The target is a secretion system C-terminal sorting domain-containing protein from Flavobacterium sp.

Target sequence (residues written without a prefix): MDGISYYPNPVKEELHLTWNLVANKLVKSIYLHDLNGRVLKTYSNLEHTSSYKISFFDYPQGTYLVVVQYNTNEQKTIKIVKK

Starting antibody Fv (heavy chain H: and light chain L:, each numbered sequentially): VH: QVQLQQPGAELVRPGASVKLSCKASGYTFDDTIINWFKQRPDQGLEWIGRIIVIFDIVHYNQKFKDKAILTVDRSSSTAYMQLSSLTSEDSAVYYCTRTPIGGPNALKYEYWGQGTSVTVSS VL: DVVMTQTPLSLPVSLGDQASISCRSSQTIDDSNGNTYLHWYLQKPGQSPKLLIYKVSNRASGVPDRFSGSGSGTDFTLKISRVEAEDLGVYFCSQSLTSVFTFGGGTKLEIK

Structure prediction before any mutation:
Amino acid sequence: MDGISYYPNPVKEELHLTWNLVANKLVKSIYLHDLNGRVLKTYSNLEHTSSYKISFFDYPQGTYLVVVQYNTNEQKTIKIVKK
Amino acid sequence: QVQLQQPGAELVRPGASVKLSCKASGYTFDDTIINWFKQRPDQGLEWIGRIIVIFDIVHYNQKFKDKAILTVDRSSSTAYMQLSSLTSEDSAVYYCTRTPIGGPNALKYEYWGQGTSVTVSS
Amino acid sequence: DVVMTQTPLSLPVSLGDQASISCRSSQTIDDSNGNTYLHWYLQKPGQSPKLLIYKVSNRASGVPDRFSGSGSGTDFTLKISRVEAEDLGVYFCSQSLTSVFTFGGGTKLEIK
């Protein structure tokens, strides 16, 4: 269980991500990627947070990857569909 | 570390098909992108396509969409490329590569297989 | 497709020389965040290509600091400050901005 909840998917305007603060495994950064592997947006310095909102308003319809990087250098990848 | 194992050579007949393997060693096969490249001495490097392993999402260079089929077997950590209707133009070295899916420095951790030399001869 | 044009096609050098290789793209290869998807590879004889430089100027793991990349827009340069024997081979630039990744035709670095 990766411990990250996200909604809505598909997304129209805002994607909400939530997670538990665990002392030995904190979310450090979130990267929004297109399917070609390019970073569209970087969200940093998240170690003291348990949620984040990503705006998809300006992005075209399609499939995106949300990559969550932990302070342990582990990563979790989430597939998000923009409508 | 990550290693990609490809067979060294394949000898095939015109008109046949061949399925090239690319076996990964490592914990992160699911969290990777596998690319395939063709290299002929006079043609340089051409990108064939890629597969985003965990989602089974494939993108092809349009030039190769009727020639190549990219698949993965996640249980064996192996990527495959099937080449069909082989001609002498398909004689080349074929490489697989691996990168992490994401992060600003994903390409820093790109790894190349040793390549498979495919020879199409009658 | 984005055409990548390298010059020179062959670059004879003496060991210890500085070497400079140029790559030109047929269009800009920047994303909206200012990243430039221009990369350099070295292929030694009998070996697979290996990434040297990614996104114009970033060295890949294990690449010596005598390799440096620069450029912007459509014009890019790879420099080797002091050529060593292990640097000989064929250098390729590539771009990965567009959905079809493309490569330059190569520059052979060889002893004169």

Nothing here is measured in an assay; all structures and effects on binding are a model's predictions.

## Trial 1: L:N33D

What does L:N33D do in CDR-L1?

Prediction: It is computed to be unfavorable, so the starting design remains the reference. L:N33 hydrogen-bonds to the backbone of target L40. A negative charge may be unwelcome there, but the variant cannot be placed reliably, leaving the cause uncertain.

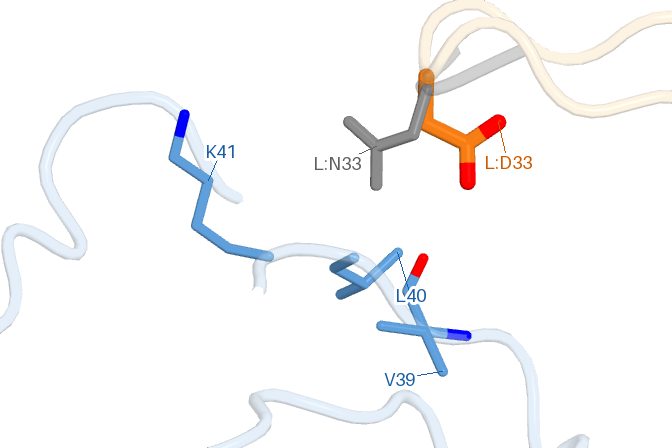
L:N33D, with the old side chain gray, the new one orange, and target V39, L40 and K41 blue. Only one of the repeated predictions is pictured each time, with dashes for its possible hydrogen bonds; the text counts only contacts that most of the models share.

## Trial 2: H:R50H

How does H:R50H fare in CDR-H2?

Prediction: The replacement is computed to be neutral and is not kept. Like arginine, histidine rests against N36 and hydrogen-bonds to the L35 backbone. Its missing bond to N36 is taken up by H:H59, which may compensate, though other contacts shift too.

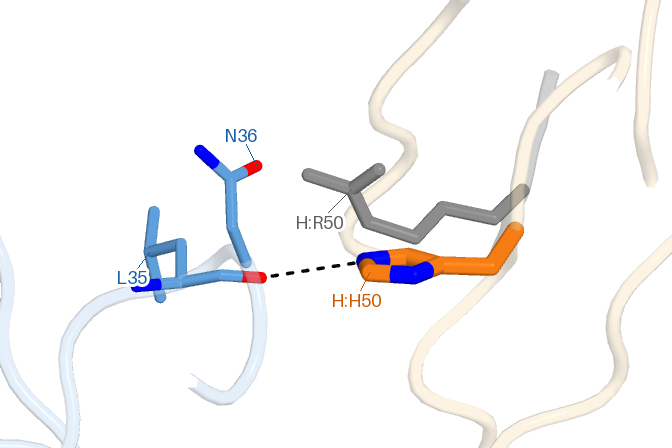
H:R50H beside target L35 and N36.

## Trial 3: H:H59R

What follows from H:H59R in the same loop?

Prediction: This change is computed to be favorable and enters the reference. Arginine retains histidine's packing against L35 and adds a hydrogen bond to N36, while H:R50 moves its own N36 bond to that residue's backbone. The longer reach of the new donor probably helps.

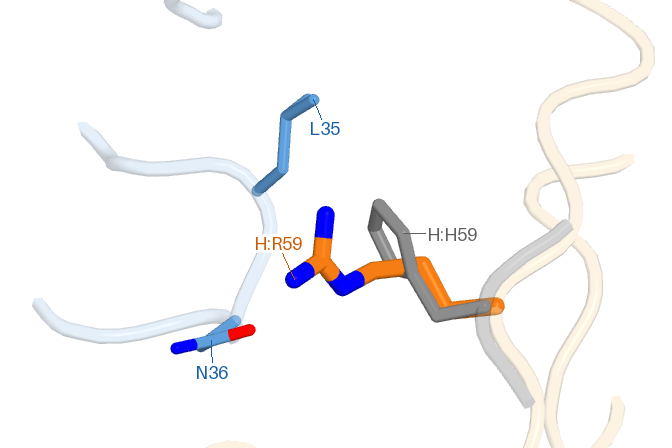
H:H59R with target L35 and N36.

## Trial 4: H:I57W

What happens when H:I57W puts a large ring in CDR-H2?

Prediction: The effect is computed to be strongly unfavorable, and isoleucine stays. H:I57 lies against L35, a good match of two aliphatic side chains. Tryptophan may be too bulky, although there is no dependable pose to confirm crowding.

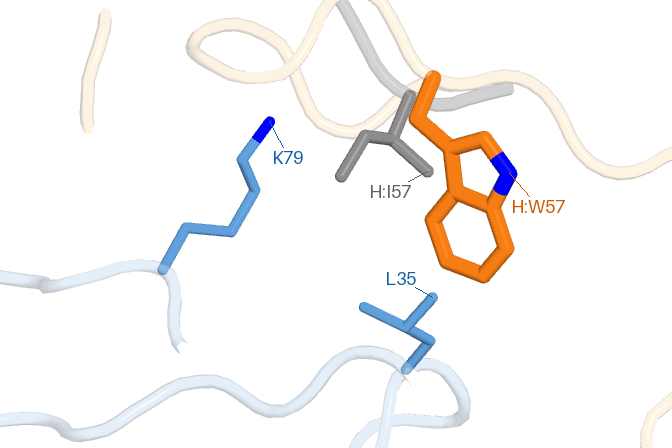
H:I57W laid onto the earlier design's pose, with target L35 and K79.

## Trial 5: H:I57D

And a small, acidic side chain there, with H:I57D?

Prediction: Aspartate is also computed to be strongly unfavorable and is dropped. Its placement is uncertain, but a carboxylate would be a poor partner for the nonpolar L35 that isoleucine covers. Both size and hydrophobicity seem to matter here.

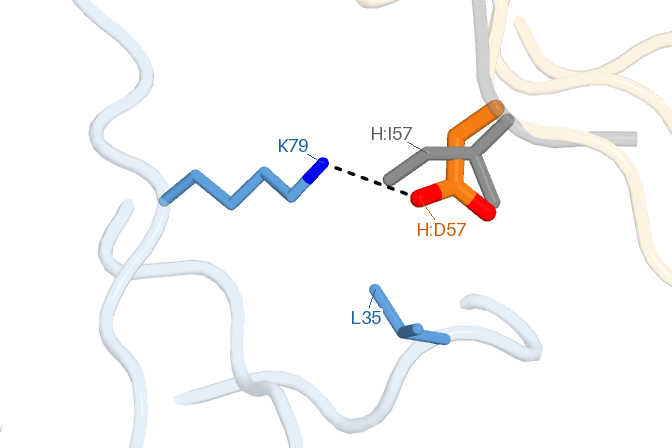
H:I57D near target L35 and K79.

## Trial 6: H:I101L

Does moving a side-chain branch, with H:I101L, matter in CDR-H3?

Prediction: It is computed to be strongly favorable, and the reference now carries it alongside H:H59R. Isoleucine packs against T77, whereas leucine meets H33 and L65 and hydrogen-bonds to Q75 through its backbone. The bond to H33 passes from H:G103 to H:G102, and H:I52 gains contact with L35. Branching farther from the backbone may let the loop settle better against the target's strands.

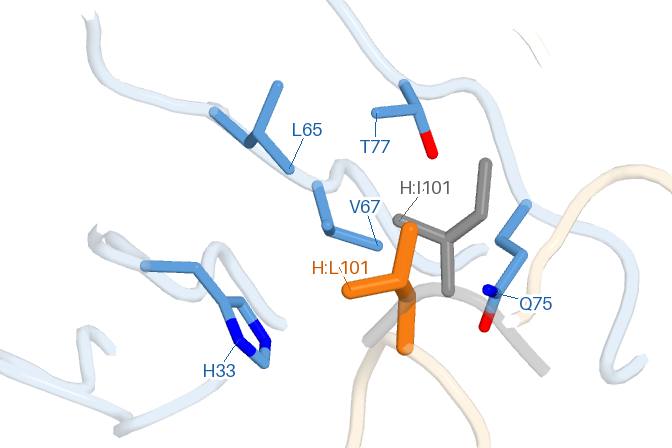
H:I101L among target H33, L65, V67, Q75 and T77.

## Trial 7: L:S96R

How does CDR-L3 respond to L:S96R?

Prediction: Arginine is computed to be strongly unfavorable, so the reference stands. Both side chains only graze R38, and the contacts do not explain the loss. Added bulk or positive charge near that target arginine could be responsible.

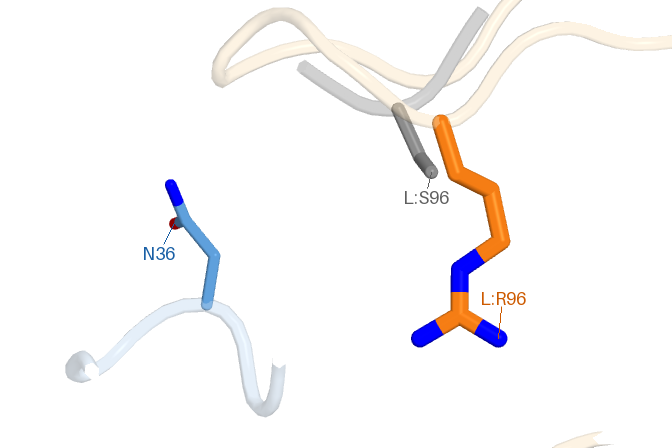
L:S96R with target N36.

## Trial 8: H:G102L

What if H:G102L gives a CDR-H3 glycine a side chain?

Prediction: The result is computed to be unfavorable, and glycine remains. Leucine packs against Y31 and Q69 but gives up glycine's backbone bond to H33, which returns to H:G103. Further packing appears at Q75 and V67, yet the loop may need glycine's flexibility more than extra contact.

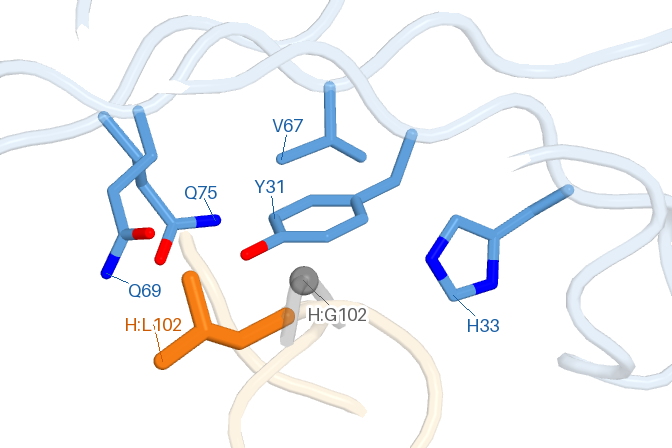
H:G102L among target Y31, H33, V67, Q69 and Q75.

## Trial 9: H:G102P

What about proline at that position, with H:G102P?

Prediction: Computed to be strongly unfavorable, it is set aside. Proline touches H33, G37 and L65 and makes a backbone bond to Q75, but glycine's bond to H33 disappears. So does the packing of H:L101 against H33 and of H:I52 against L35. Rigid and lacking an amide hydrogen, proline probably forces a less suitable loop shape.

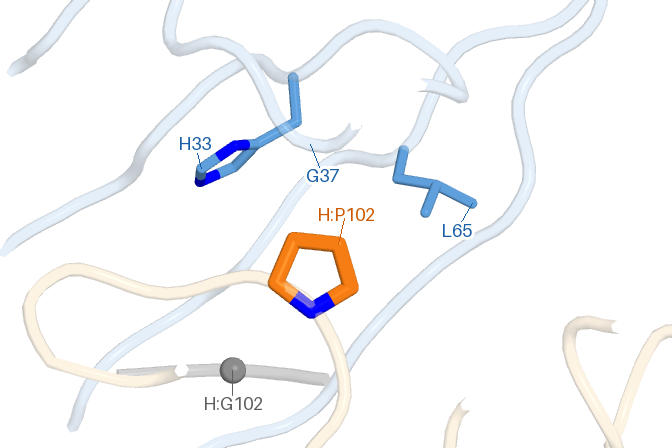
H:G102P with the old binder laid onto the new pose, beside target H33, G37 and L65.

## Trial 10: H:R59G

What comes of removing a CDR-H2 side chain with H:R59G?

Prediction: The removal is computed to be neutral, and the reference keeps arginine. By now H:R59 only brushes L35 and N36. Glycine makes no lasting contact, while H:R50 picks up packing against L35. Arginine's earlier benefit seems to have faded since H:I101L.

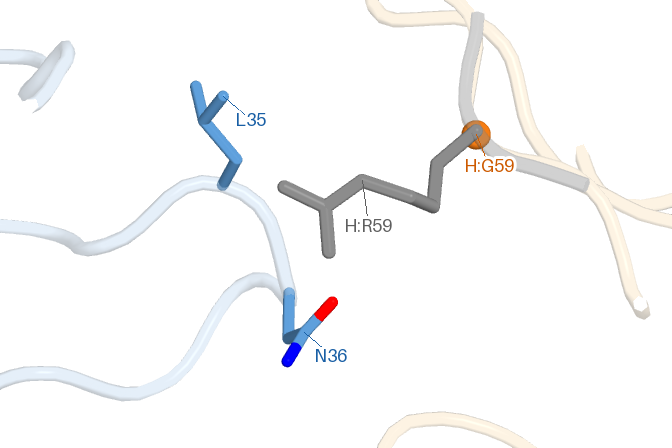
H:R59G next to target L35 and N36.

## Trial 11: L:S99F

How does an aromatic replacement, L:S99F, fare in CDR-L3?

Prediction: Phenylalanine is computed to be unfavorable and is not adopted. Like serine, it makes only glancing contact with N36. The ring finds no new packing, and the contacts offer no clear cause for the decline.

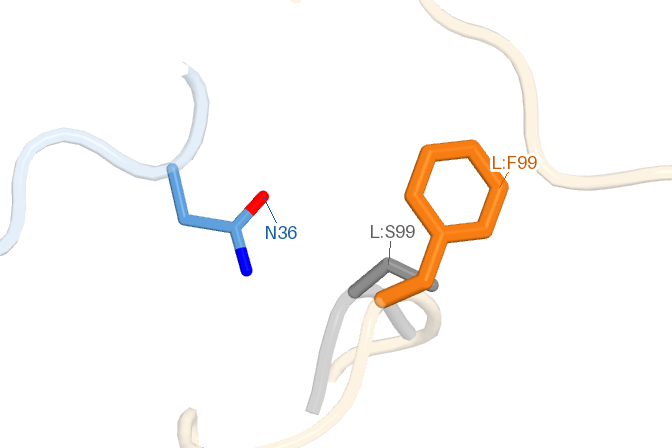
L:S99F near target N36.

## Trial 12: H:R50T

What does a shorter polar residue, H:R50T, do in CDR-H2?

Prediction: Shortening is computed to be unfavorable, so arginine stays. H:R50 packs against N36 and hydrogen-bonds to it, while threonine holds no stable contact. H:R59 engages L35 and N36 again, apparently without making up the difference. Since histidine is tolerated in the starting design, reaching this target loop may matter more than charge.

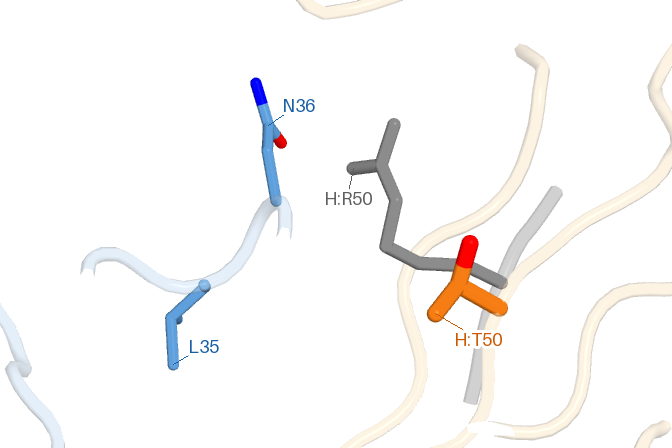
H:R50T with target L35 and N36.

## Trial 13: L:N33M

What happens when L:N33M makes this CDR-L1 position nonpolar?

Prediction: The swap is computed to be neutral, leaving the reference unchanged. Methionine loses asparagine's bond to the L40 backbone and merely skims that residue. The bond thus looks dispensable, which points to charge as the likelier problem with L:N33D.

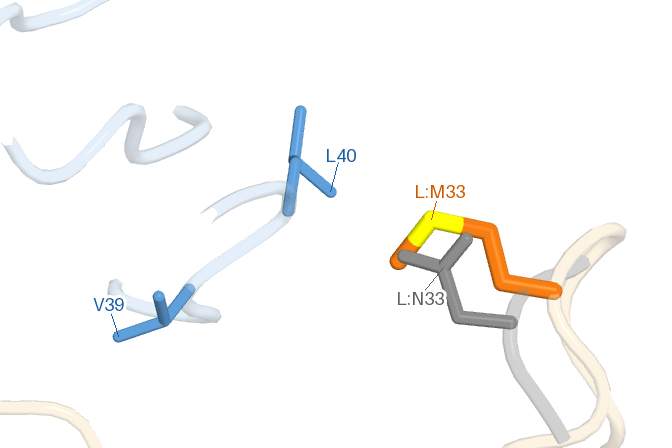
L:N33M beside target V39 and L40.

## Trial 14: L:S96K

How does lysine compare with serine in CDR-L3, with L:S96K?

Prediction: It is computed to be strongly unfavorable, and serine is retained. Contact with R38 remains marginal, while H:R50 loses its packing against N36. As with arginine, a long cationic side chain seems ill suited here, though size and charge cannot be separated.

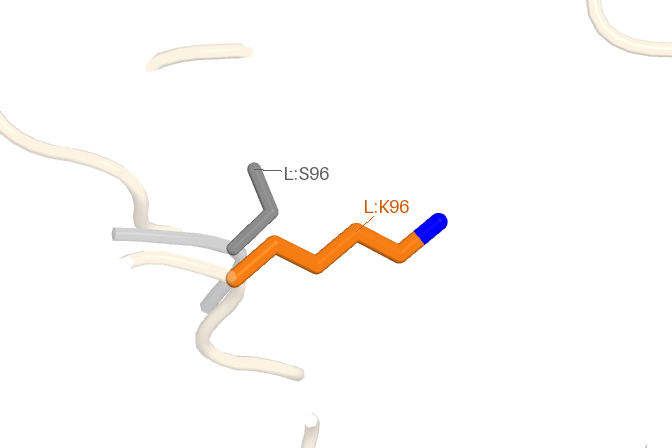
L:S96K, with no target residue close enough to be drawn.

## Trial 15: L:S99G

What does trimming a CDR-L3 serine with L:S99G do?

Prediction: Glycine is computed to be strongly unfavorable, and the reference holds. The faint contact with N36 persists, while H:R59 gains a bond to N36 and H:L101 gains packing against T77. These contacts do not account for the loss; serine may instead support the loop's own shape.

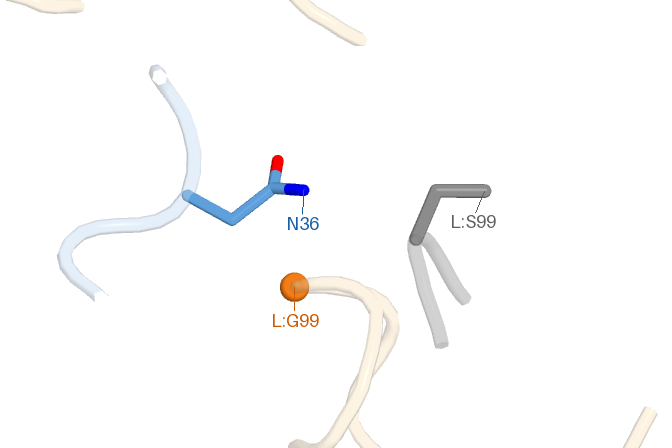
L:S99G with target N36.

## Trial 16: H:I33V

Does one carbon fewer in CDR-H1, with H:I33V, make a difference?

Prediction: The change is computed to be unfavorable and is discarded. Isoleucine lightly touches N36 and G37, whereas valine has no consistent contact. H:R50 loses its bond to N36, and the H33 bond shifts from H:G102 to H:G103. Despite some added packing elsewhere in the variant, isoleucine may position its neighbors better.

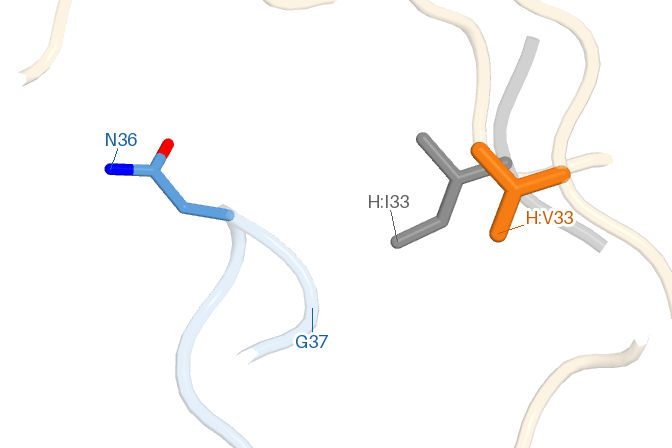
H:I33V near target N36 and G37.

## Trial 17: H:G103R

What results when H:G103R adds a charge to CDR-H3?

Prediction: This replacement is computed to be favorable and joins the reference. Glycine grazes Y31 and V39, and arginine is just as loosely in touch with H33 and V39. No firm new contact explains the gain.

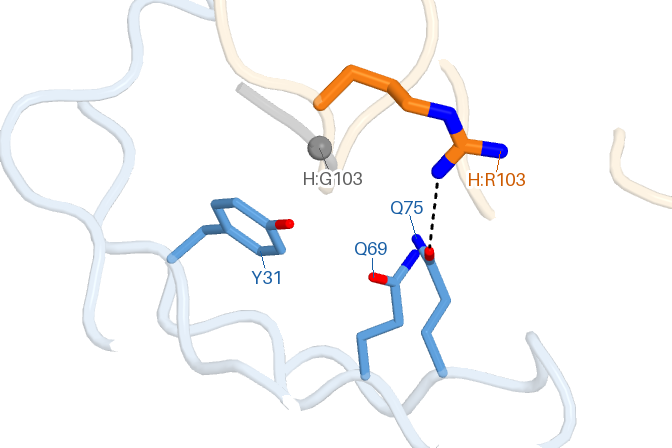
H:G103R with target Y31, Q69 and Q75.

## What the predictions favor

The best design combines H:H59R, H:I101L and H:G103R. It is computed to be far more favorable than the start, with a confidently modelled interface.

Final sequence: VH: QVQLQQPGAELVRPGASVKLSCKASGYTFDDTIINWFKQRPDQGLEWIGRIIVIFDIVRYNQKFKDKAILTVDRSSSTAYMQLSSLTSEDSAVYYCTRTPLGRPNALKYEYWGQGTSVTVSS VL: DVVMTQTPLSLPVSLGDQASISCRSSQTIDDSNGNTYLHWYLQKPGQSPKLLIYKVSNRASGVPDRFSGSGSGTDFTLKISRVEAEDLGVYFCSQSLTSVFTFGGGTKLEIK

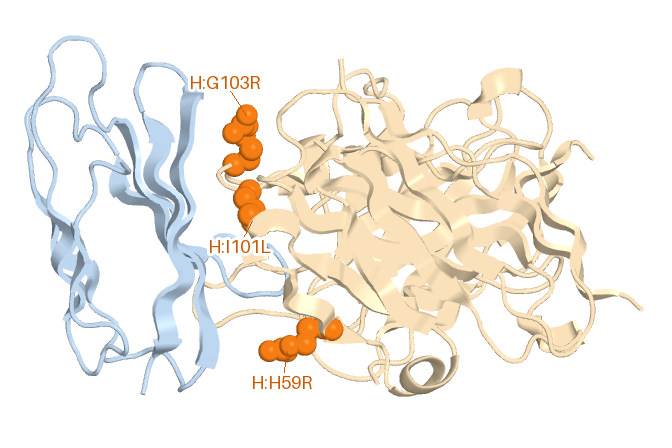
The whole complex, target pale blue and binder pale orange, with the side chains from H:H59R, H:I101L and H:G103R as orange spheres.

The predictions favor nonpolar side chains over the target's strands and neighboring L35. Leucine at H:101, the largest single gain, packs against H33 and L65 while its backbone bonds to Q75. H:F55 covers L65 and T77 through K79, H:P104 meets Y31, and H:I52 and H:I57 contact L35. Glycine is preferred at H:102, where the backbone bonds to H33, while arginine improves on glycine at H:103.

The target loop around N36 and R38 is predicted to suit hydrogen-bonding partners: a polar side chain with enough reach at H:50, and the backbones of L:S96 and L:L97, with L:Y37 packing against R38. H:59 and L:33 allow more latitude.

The predictions argue against tryptophan or aspartate at H:57, leucine or proline at H:102, threonine at H:50, aspartate at L:33 and long positive side chains at L:96. They also favor keeping L:S99 and H:I33, however little these touch the target.